The binder covers a patch of strands and loops on the Tol-pal system-associated acyl-CoA thioesterase from Gammaproteobacteria. Methionine, valine, alanine and proline side chains lie there among several arginines and a lysine.

Target sequence: MKQGEEFSFPLRVYIEDTDAGGIVYYVNYLKFMERARTEYMRVLGYGKDYIFNNDLMFVVRHVAVEYQAPAQLDDELRATAQISDLRGASMTFSQQVCRGDEVLARGDVRIACVDRNTVKPRRMPRDMVARLSGGE

The binder is a 119-residue nanobody, numbered sequentially rather than by an antibody scheme.

Starting sequence: QVQLQESGGGLVQAGGSLRLSCAASGYTEGLLAMGWYRQAPGKEREFVAAIFTGGSLKYADSVKGRFTISRDNAKNTVYLQMNSLKPEDTAVYYCAAIDLEGDDISEYWGQGTQVTVSS

Backbone model:
């Protein structure tokens, strides 16, 4: 996999993201990471229309998250996405949620490519694999 | 290595309900999904519903709003609740378990259970 700049998606913590104490409830880090993956793919040309027109569906198979520090209401964060392993029918993202340079959470997310109609694993389109292998 | 046993099929009048069960045994750790497919006479086997290991659900358009898939992890059992049944739902219903390790695909199938919907 070619080295490229890590994709970063900016977000702000709103009250709906927090618990009663004003810190982000832990499952919402998964939502921040999901948003980053979605926007990463969109920037590369793989938004909703591409996914549906090619009968693709991406399913999270495994998530491992390490929580290192809390995010708070009104924090400005970045959710990152970088492919750490790319195969024909699956890929793994290495992701972080950061406040500036401080890492608040780290995630490894393994995703399977599935045909939307048969719901069976399938290979990603060759142009997609080439783009994801080649960089940004 | 995974064995699947369906049950719950039968004859039912249109508008009625049935609940299919699929008990899984053997090595089930690491599956991507379990689900249901069906095959009517003279037709190809088609997707009905799936539950992914992470909890996501998928339904064929023809059954959305009428069928519900669920899982009991303690029993390694997947259920298909079929409501508002129509004659076109008549088919042999197959349970499937699907795994993907790297790029290696494994599919496991039950023997099938007949569902017949009379008008």
């Amino acid at each position: 996999m070619k080295q490229g700049e890590e994709f970063s998606f900016p977000l702000r913590v709103y009250i709906e993201d927090t618990d009663a104490g004003g810190i982000v409830y832990y499952v919402n880090y998964l939502k921040f990471m999901e948003r980053a993956r979605t926007e990463y793919m969109r920037v590369l040309g793989y938004g909703k229309d591409y996914i549906f027109n090619n009968d693709l569906m991406f399913v999270v198979r495994h998530v491992a998250v390490e929580y290192q520090a809390p995010a708070q209401l009104d924090d400005e964060l970045r959710a990152t996405a970088q492919i750490s392993d790319l195969r024909g029918a699956s890929m793994t993202f290495s992701q972080q949620v950061c406040r500036g340079d401080e890492v608040l959470a780290r995630g490894d997310v393994r995703i399977a490519c599935v045909d939307r109609n048969t719901v069976k694993p399938r290979r990603m389109p060759r142009d997609m694999v080439a783009r994801l292998s080649g960089g940004e | 290595q995974v064995q699947l046993q369906e049950s719950g099929g039968g004859l039912v009048q249109a508008g009625g309900s049935l609940r299919l069960s699929c008990a899984a045994s053997g090595y089930t750790e690491g599956l991507l999904a379990m689900g249901w497919y069906r095959q009517a006479p003279g037709k190809e086997r088609e997707f009905v519903a799936a539950i992914f290991t992470g909890g996501s659900l998928k339904y064929a358009d023809s059954v959305k709003g009428r069928f519900t898939i669920s899982r009991d992890n303690a029993k390694n059992t997947v259920y298909l609740q079929m409501n508002s049944l129509k004659p076109e739902d008549t088919a042999v219903y197959y349970c499937a378990a699907i795994d993907l390790e790297g790029d290696d695909i494994s599919e496991y199938w039950g023997q099938g259970t007949q569902v017949t919907v009379s008008s």

Nothing here is measured: structures and binding outcomes alike are computed. Each trial alters the current lead, the best design so far, beginning with the starting sequence.

## Trial 1: L32E

Is L32E a predicted upgrade over the current lead for binding? No, it is a large downgrade. The binder's Leu32, in CDR1, rests against the target's Arg61, Ala112 and Pro121, whereas the variant cannot be placed reliably. Despite the nearby arginine, burying a carboxylate in this largely nonpolar spot is probably costly.

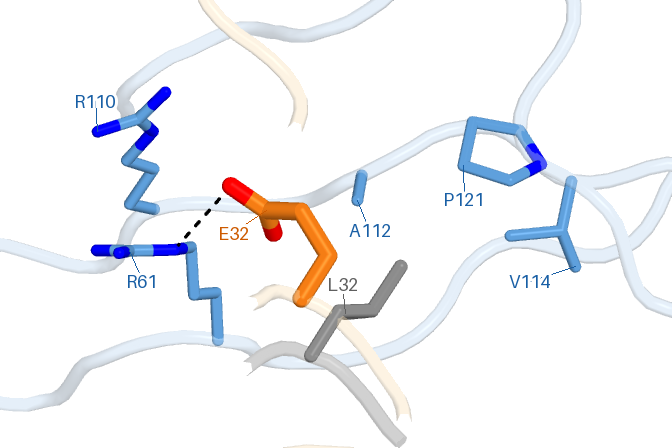
L32E, with the old side chain gray, the new one orange, and target residues including Arg61, Ala112 and Pro121 blue. In every panel, a dashed line is a polar contact in that particular model; the description keeps to bonds found in a majority of the models.

## Trial 2: F52T/L100Y

Is F52T/L100Y expected to bind less or more avidly than the current lead? Far less avidly. In CDR2, Phe52 covers the target's Met57, Val59, Val114 and Val119. In CDR3, Leu100 meets the target's Ala89 and Pro121, and its backbone hydrogen-bonds to Arg61. No dependable arrangement emerges for the variant. Threonine may cover too little and tyrosine may crowd its site, but their effects are not separated.

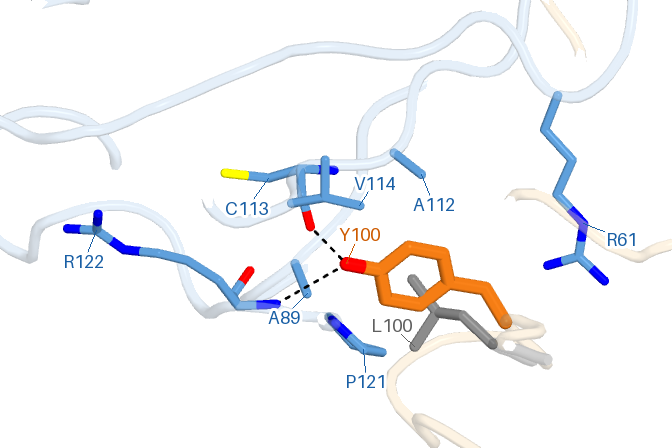
L100Y near target Arg61, Ala89, Ala112 and Pro121.

## Trial 3: E107W

Does E107W show enhanced predicted affinity over the current lead? No, greatly diminished. Glu107 in CDR3 lies along the target's Lys120 and forms a salt bridge with it. With tryptophan, the binder's position becomes uncertain, plausibly because a bulky neutral ring cannot supply that charge pairing.

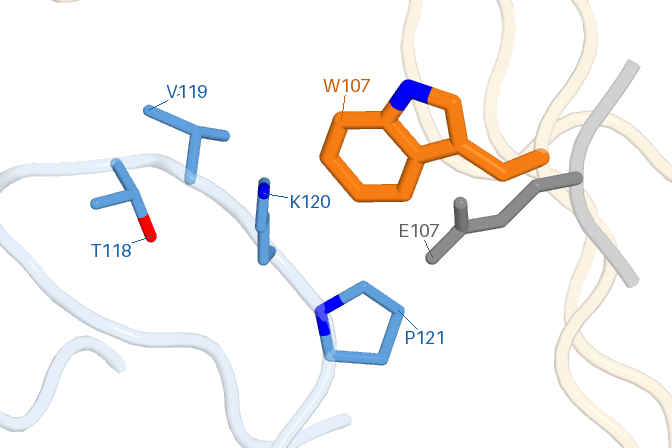
E107W beside target Val119, Lys120 and Pro121.

## Trial 4: G30W

True or false: G30W is predicted to outperform the current lead in binding. False, the two tie, and glycine stays. Binder position 30 hydrogen-bonds to the target's Arg61 through its backbone, which either residue can do. The ring finds no steady partner, and a new contact between binder Ile98 and target Lys120 brings no evident benefit.

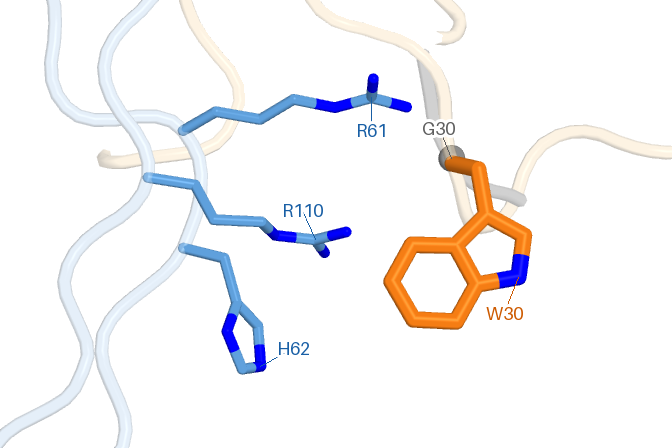
G30W near target Arg61, His62 and Arg110.

## Trial 5: T53V

Is T53V an upgrade over the current lead for modelled binding? Yes, it is an upgrade, and it is carried forward. Thr53 in CDR2 has no lasting target contact, but valine leans on the target's Arg61, and binder Leu100 now also reaches target Ala112. Exchanging a hydroxyl for a methyl probably suits the hydrocarbon stretch of the arginine side chain.

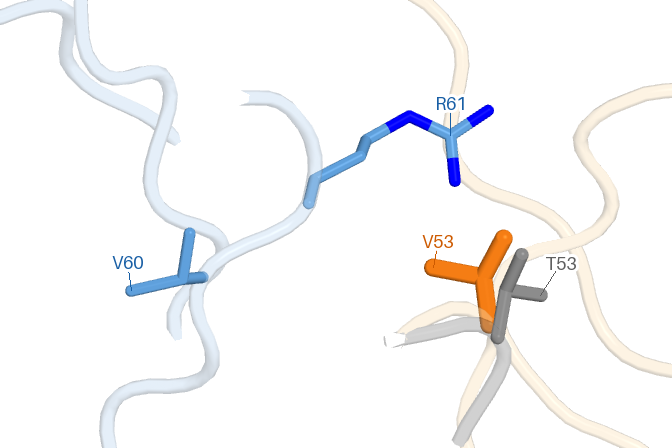
T53V beside target Val60 and Arg61.

## Trial 6: G30N/L32D

Is G30N/L32D predicted to bind less or more avidly than the current lead? Much less avidly. In the lead, Gly30 bonds to the target's Arg61 and Leu32 sits against its Ala112 and Pro121. The variant has no trustworthy placement. Since position 30 tolerates tryptophan and position 32 fares badly with glutamate, aspartate is the likelier cause, though it is not tested alone.

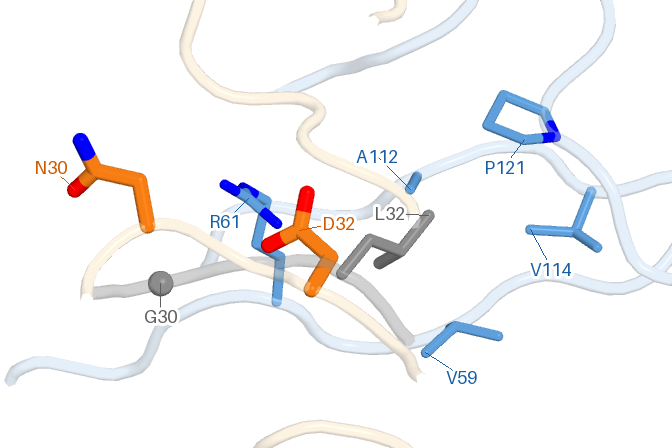
G30N/L32D, laid onto the earlier design's pose, near target Arg61, Ala112 and Pro121.

## Trial 7: A50F/L100Y

Does A50F/L100Y show enhanced computed affinity over the current lead? No, sharply diminished. The binder's Ala50 only grazes target Val119, while its Leu100 fits among the target's Ala89, Ala112 and Pro121. The variant's binding geometry is unresolved. Both variants containing Tyr100 fare badly, which suggests limited room there, although Phe50 could also crowd the interface.

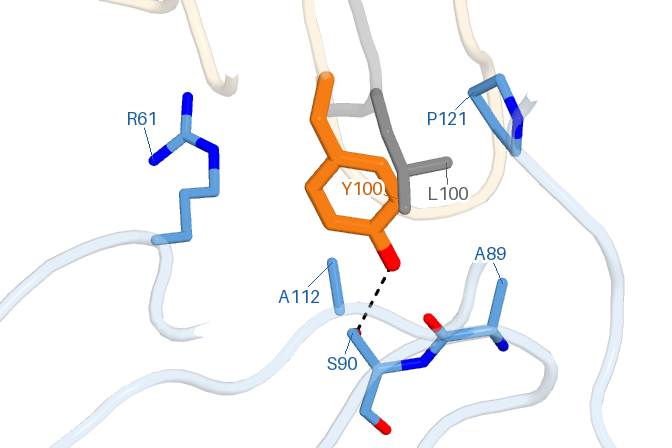
L100Y among target Ala89, Ser90, Ala112 and Pro121.

## Trial 8: V53T/I98V

True or false: V53T/I98V is expected to outperform the current lead in binding. False, it underperforms by a wide margin. Returning binder position 53 to threonine gives up its contact with target Arg61. The shorter Val98 still meets target Pro121, and binder Asp103 gains a contact with target Arg87. The loss exceeds the gain in trial 5, hinting that trimming Ile98 also costs something, though the contacts do not show why.

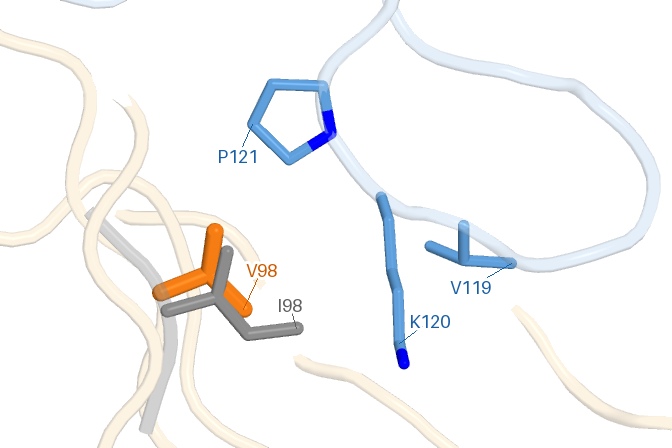
I98V near target Val119, Lys120 and Pro121.

## Trial 9: K58N

Is K58N a predicted binding upgrade over the current lead? No, it is a sideways move and is not kept. Lys58 in CDR2 lies against the target's Met57 but brings a positive charge close to its Arg116. Asparagine removes that charge yet only brushes target Met57 and Val119, so reduced repulsion may be offset by poorer contact.

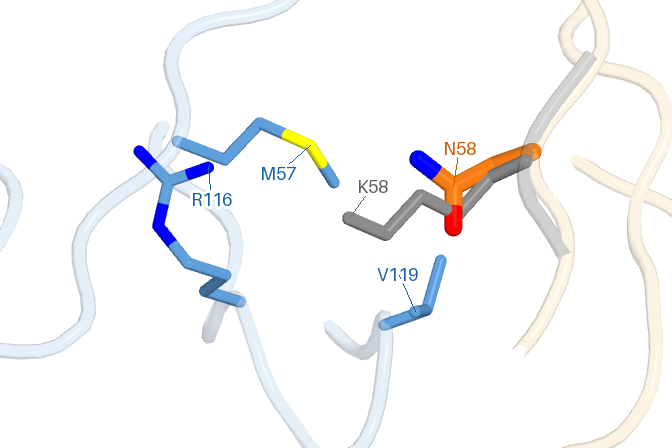
K58N near target Met57, Arg116 and Val119.

## Trial 10: K58Y/I105V

Is K58Y/I105V modelled to bind less or more avidly than the current lead? More avidly, and both replacements are kept. The binder's Tyr58 spans the target's Met57 and Val119 and hydrogen-bonds to the backbone of Arg116, whose charge the lysine opposed. Val105 in CDR3 touches target Pro121 as isoleucine did. The contacts point to tyrosine as the source of the gain, but it is not isolated.

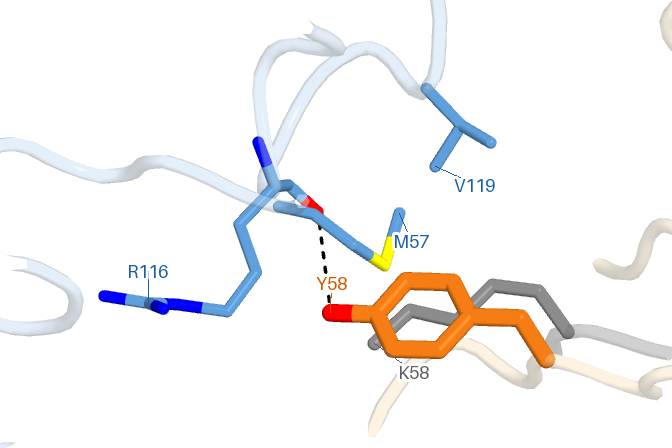
K58Y near target Met57, Arg116 and Val119.

## Trial 11: E101Q/G102A

Does E101Q/G102A show enhanced predicted affinity over the current lead? No, diminished. In CDR3, Glu101 forms a salt bridge with target Arg61, and the Gly102 backbone bonds to target Ser90. Both replacements make only glancing contact. Binder Asp103 also stops resting on target Gly88, although binder Phe52 picks up target Val114. Lost charge, a less flexible loop, or both may be responsible.

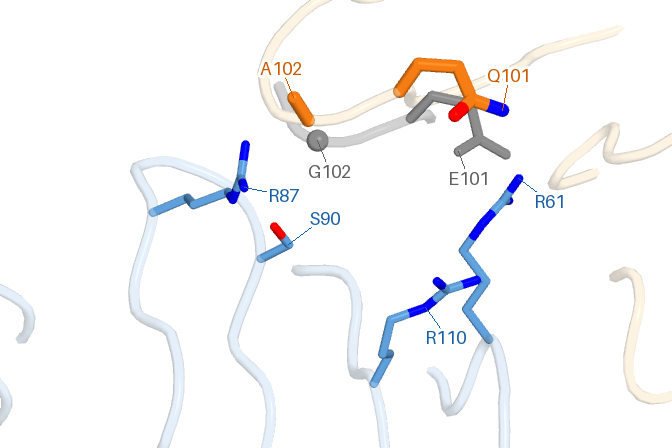
E101Q/G102A near target Arg61, Arg87 and Ser90.

## Trial 12: L100I/E107Q

True or false: L100I/E107Q would outperform the current lead in computed binding. False, it would fall far short. The lead's Leu100 nestles among target Ala89, Ala112 and Pro121, and its Glu107 pairs with target Lys120. The variant yields no convincing complex. Isoleucine branches nearer the backbone and may fit poorly, while glutamine, like tryptophan earlier, cannot form the salt bridge. Either could explain the drop.

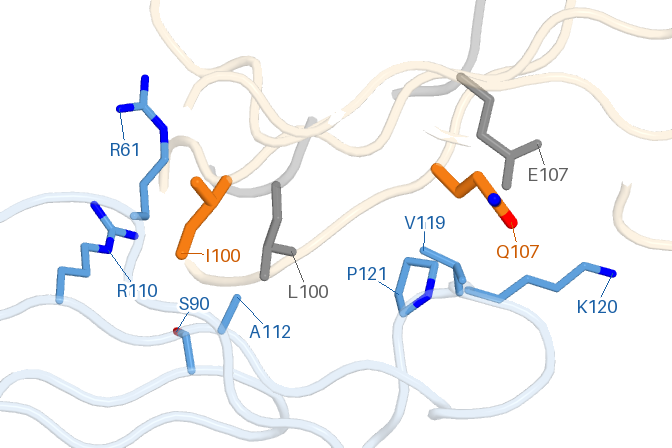
L100I/E107Q near target Arg61, Ala112, Lys120 and Pro121.

## Trial 13: G102W/D103H

Is G102W/D103H an upgrade over the current lead for predicted binding? No, it is a steep downgrade. Binder Gly102 bonds to target Ser90, while binder Asp103 bonds to the backbone of the target's Gly88 and Ala89 and pairs with its Arg123. Where the variant sits is unclear. Two rings and the loss of a negative charge probably disrupt this close fit between loops.

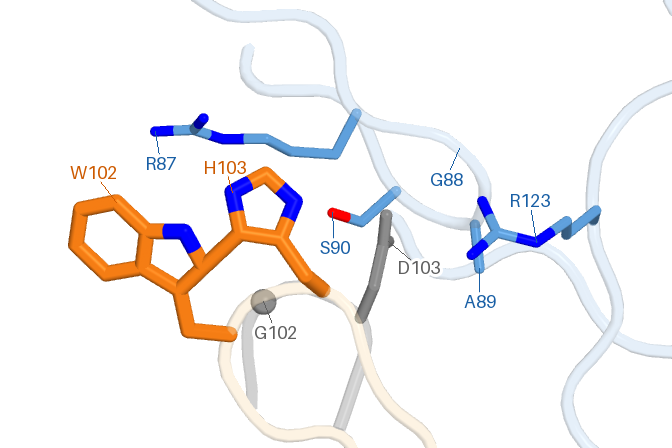
G102W/D103H beside target Gly88, Ala89, Ser90 and Arg123.

## Trial 14: A33L/V105T

Is A33L/V105T expected to bind less or more avidly than the current lead? More avidly, so both replacements join the lead. Ala33 in CDR1 makes no stable target contact, and leucine just reaches target Val119. Binder Thr105 keeps valine's contact with target Pro121, and binder Ile98 gains one with target Lys120. These small shifts do not fully explain the gain, especially as that Lys120 contact also appears in the tie of trial 4.

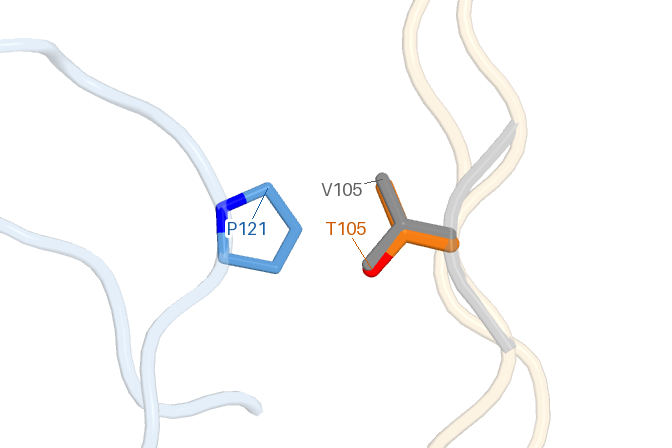
V105T beside target Pro121.

## Trial 15: T105I

Does T105I show enhanced modelled affinity over the current lead? No, comparable, and threonine stays. Both side chains rest on the target's Pro121, so the hydroxyl seems dispensable. This tolerance indirectly suggests that the binder's Leu33 matters more to the previous gain.

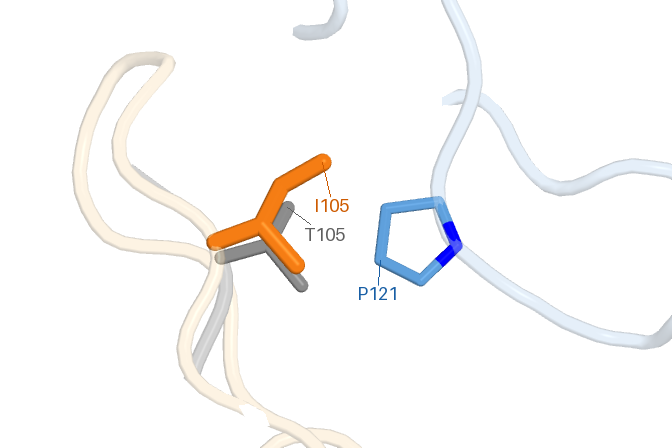
T105I beside target Pro121.

## Trial 16: I98Q/D103Q

True or false: I98Q/D103Q is predicted to outperform the current lead in binding. False, it underperforms badly. Binder Gln98 retains contact with target Lys120 and Pro121, but Gln103 loses aspartate's hydrogen bonds to the target's Gly88 and Ala89 and merely skims that loop. The binder's Leu32, Gly102 and Thr105 also lose contact with target Arg61, Ser90 and Pro121, respectively. Asp103 may therefore anchor CDR3, although added polarity at position 98 could contribute.

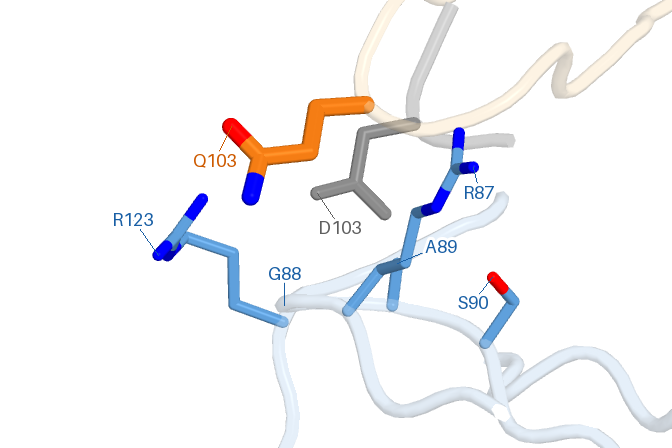
D103Q near target Arg87, Gly88, Ala89 and Arg123.

## Trial 17: E101D/D104R

Is E101D/D104R a computed binding upgrade over the current lead? No, it is a sideways move, and neither replacement is kept. The binder's shorter Asp101 loses the salt bridge to target Arg61, while position 104 has no steady target contact with either charge. That bridge thus seems expendable, so the loss in trial 11 may instead reflect removing the charge at 101 or replacing Gly102.

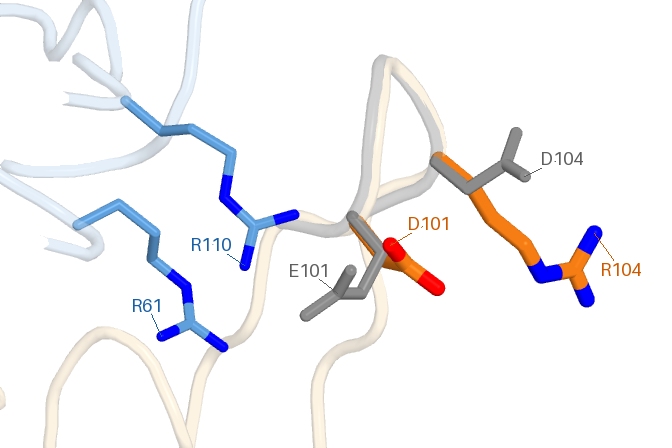
E101D/D104R with target Arg61 and Arg110.

## The resulting design

The best design carries A33L/T53V/K58Y/I105T relative to the start. It is predicted to bind far better, with a confidently modelled interface.

Final sequence: QVQLQESGGGLVQAGGSLRLSCAASGYTEGLLLMGWYRQAPGKEREFVAAIFVGGSLYYADSVKGRFTISRDNAKNTVYLQMNSLKPEDTAVYYCAAIDLEGDDTSEYWGQGTQVTVSS

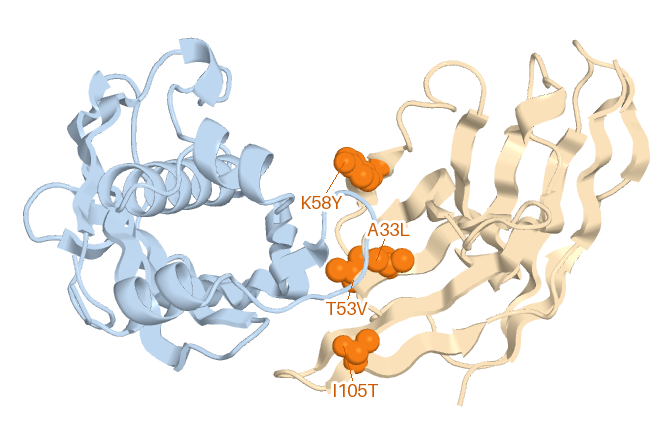
The whole final complex, with the target pale blue, the binder pale orange, and side chains that differ from the start as orange spheres.

The predictions favor a nonpolar center, with leucines at binder positions 32 and 100 around the target's Ala112 and Pro121, and isoleucine at 98 alongside. They favor the binder's aromatic Phe52 and Tyr58 over target Met57 and Val119, and its Val53 against target Arg61. Leucine at binder position 33 may help, while 105 accepts threonine or isoleucine. The framework's Tyr37, Phe47 and Trp109 meet the target loop from Thr118 to Lys120, and binder Asp99 pairs with target Arg61, but these positions are untested.

Around this center, the predictions favor well-placed acids: binder Asp103, next to a flexible Gly102, against the backbone of target Gly88 and Ala89, and binder Glu107 against target Lys120. They disfavor acids at binder position 32, despite the target's many positive charges, and neutral replacements at 107. On the less direct evidence of paired replacements, they also disfavor shrinking the binder's Phe52 or Ile98, reshaping Leu100, or enlarging Gly102 and Asp103.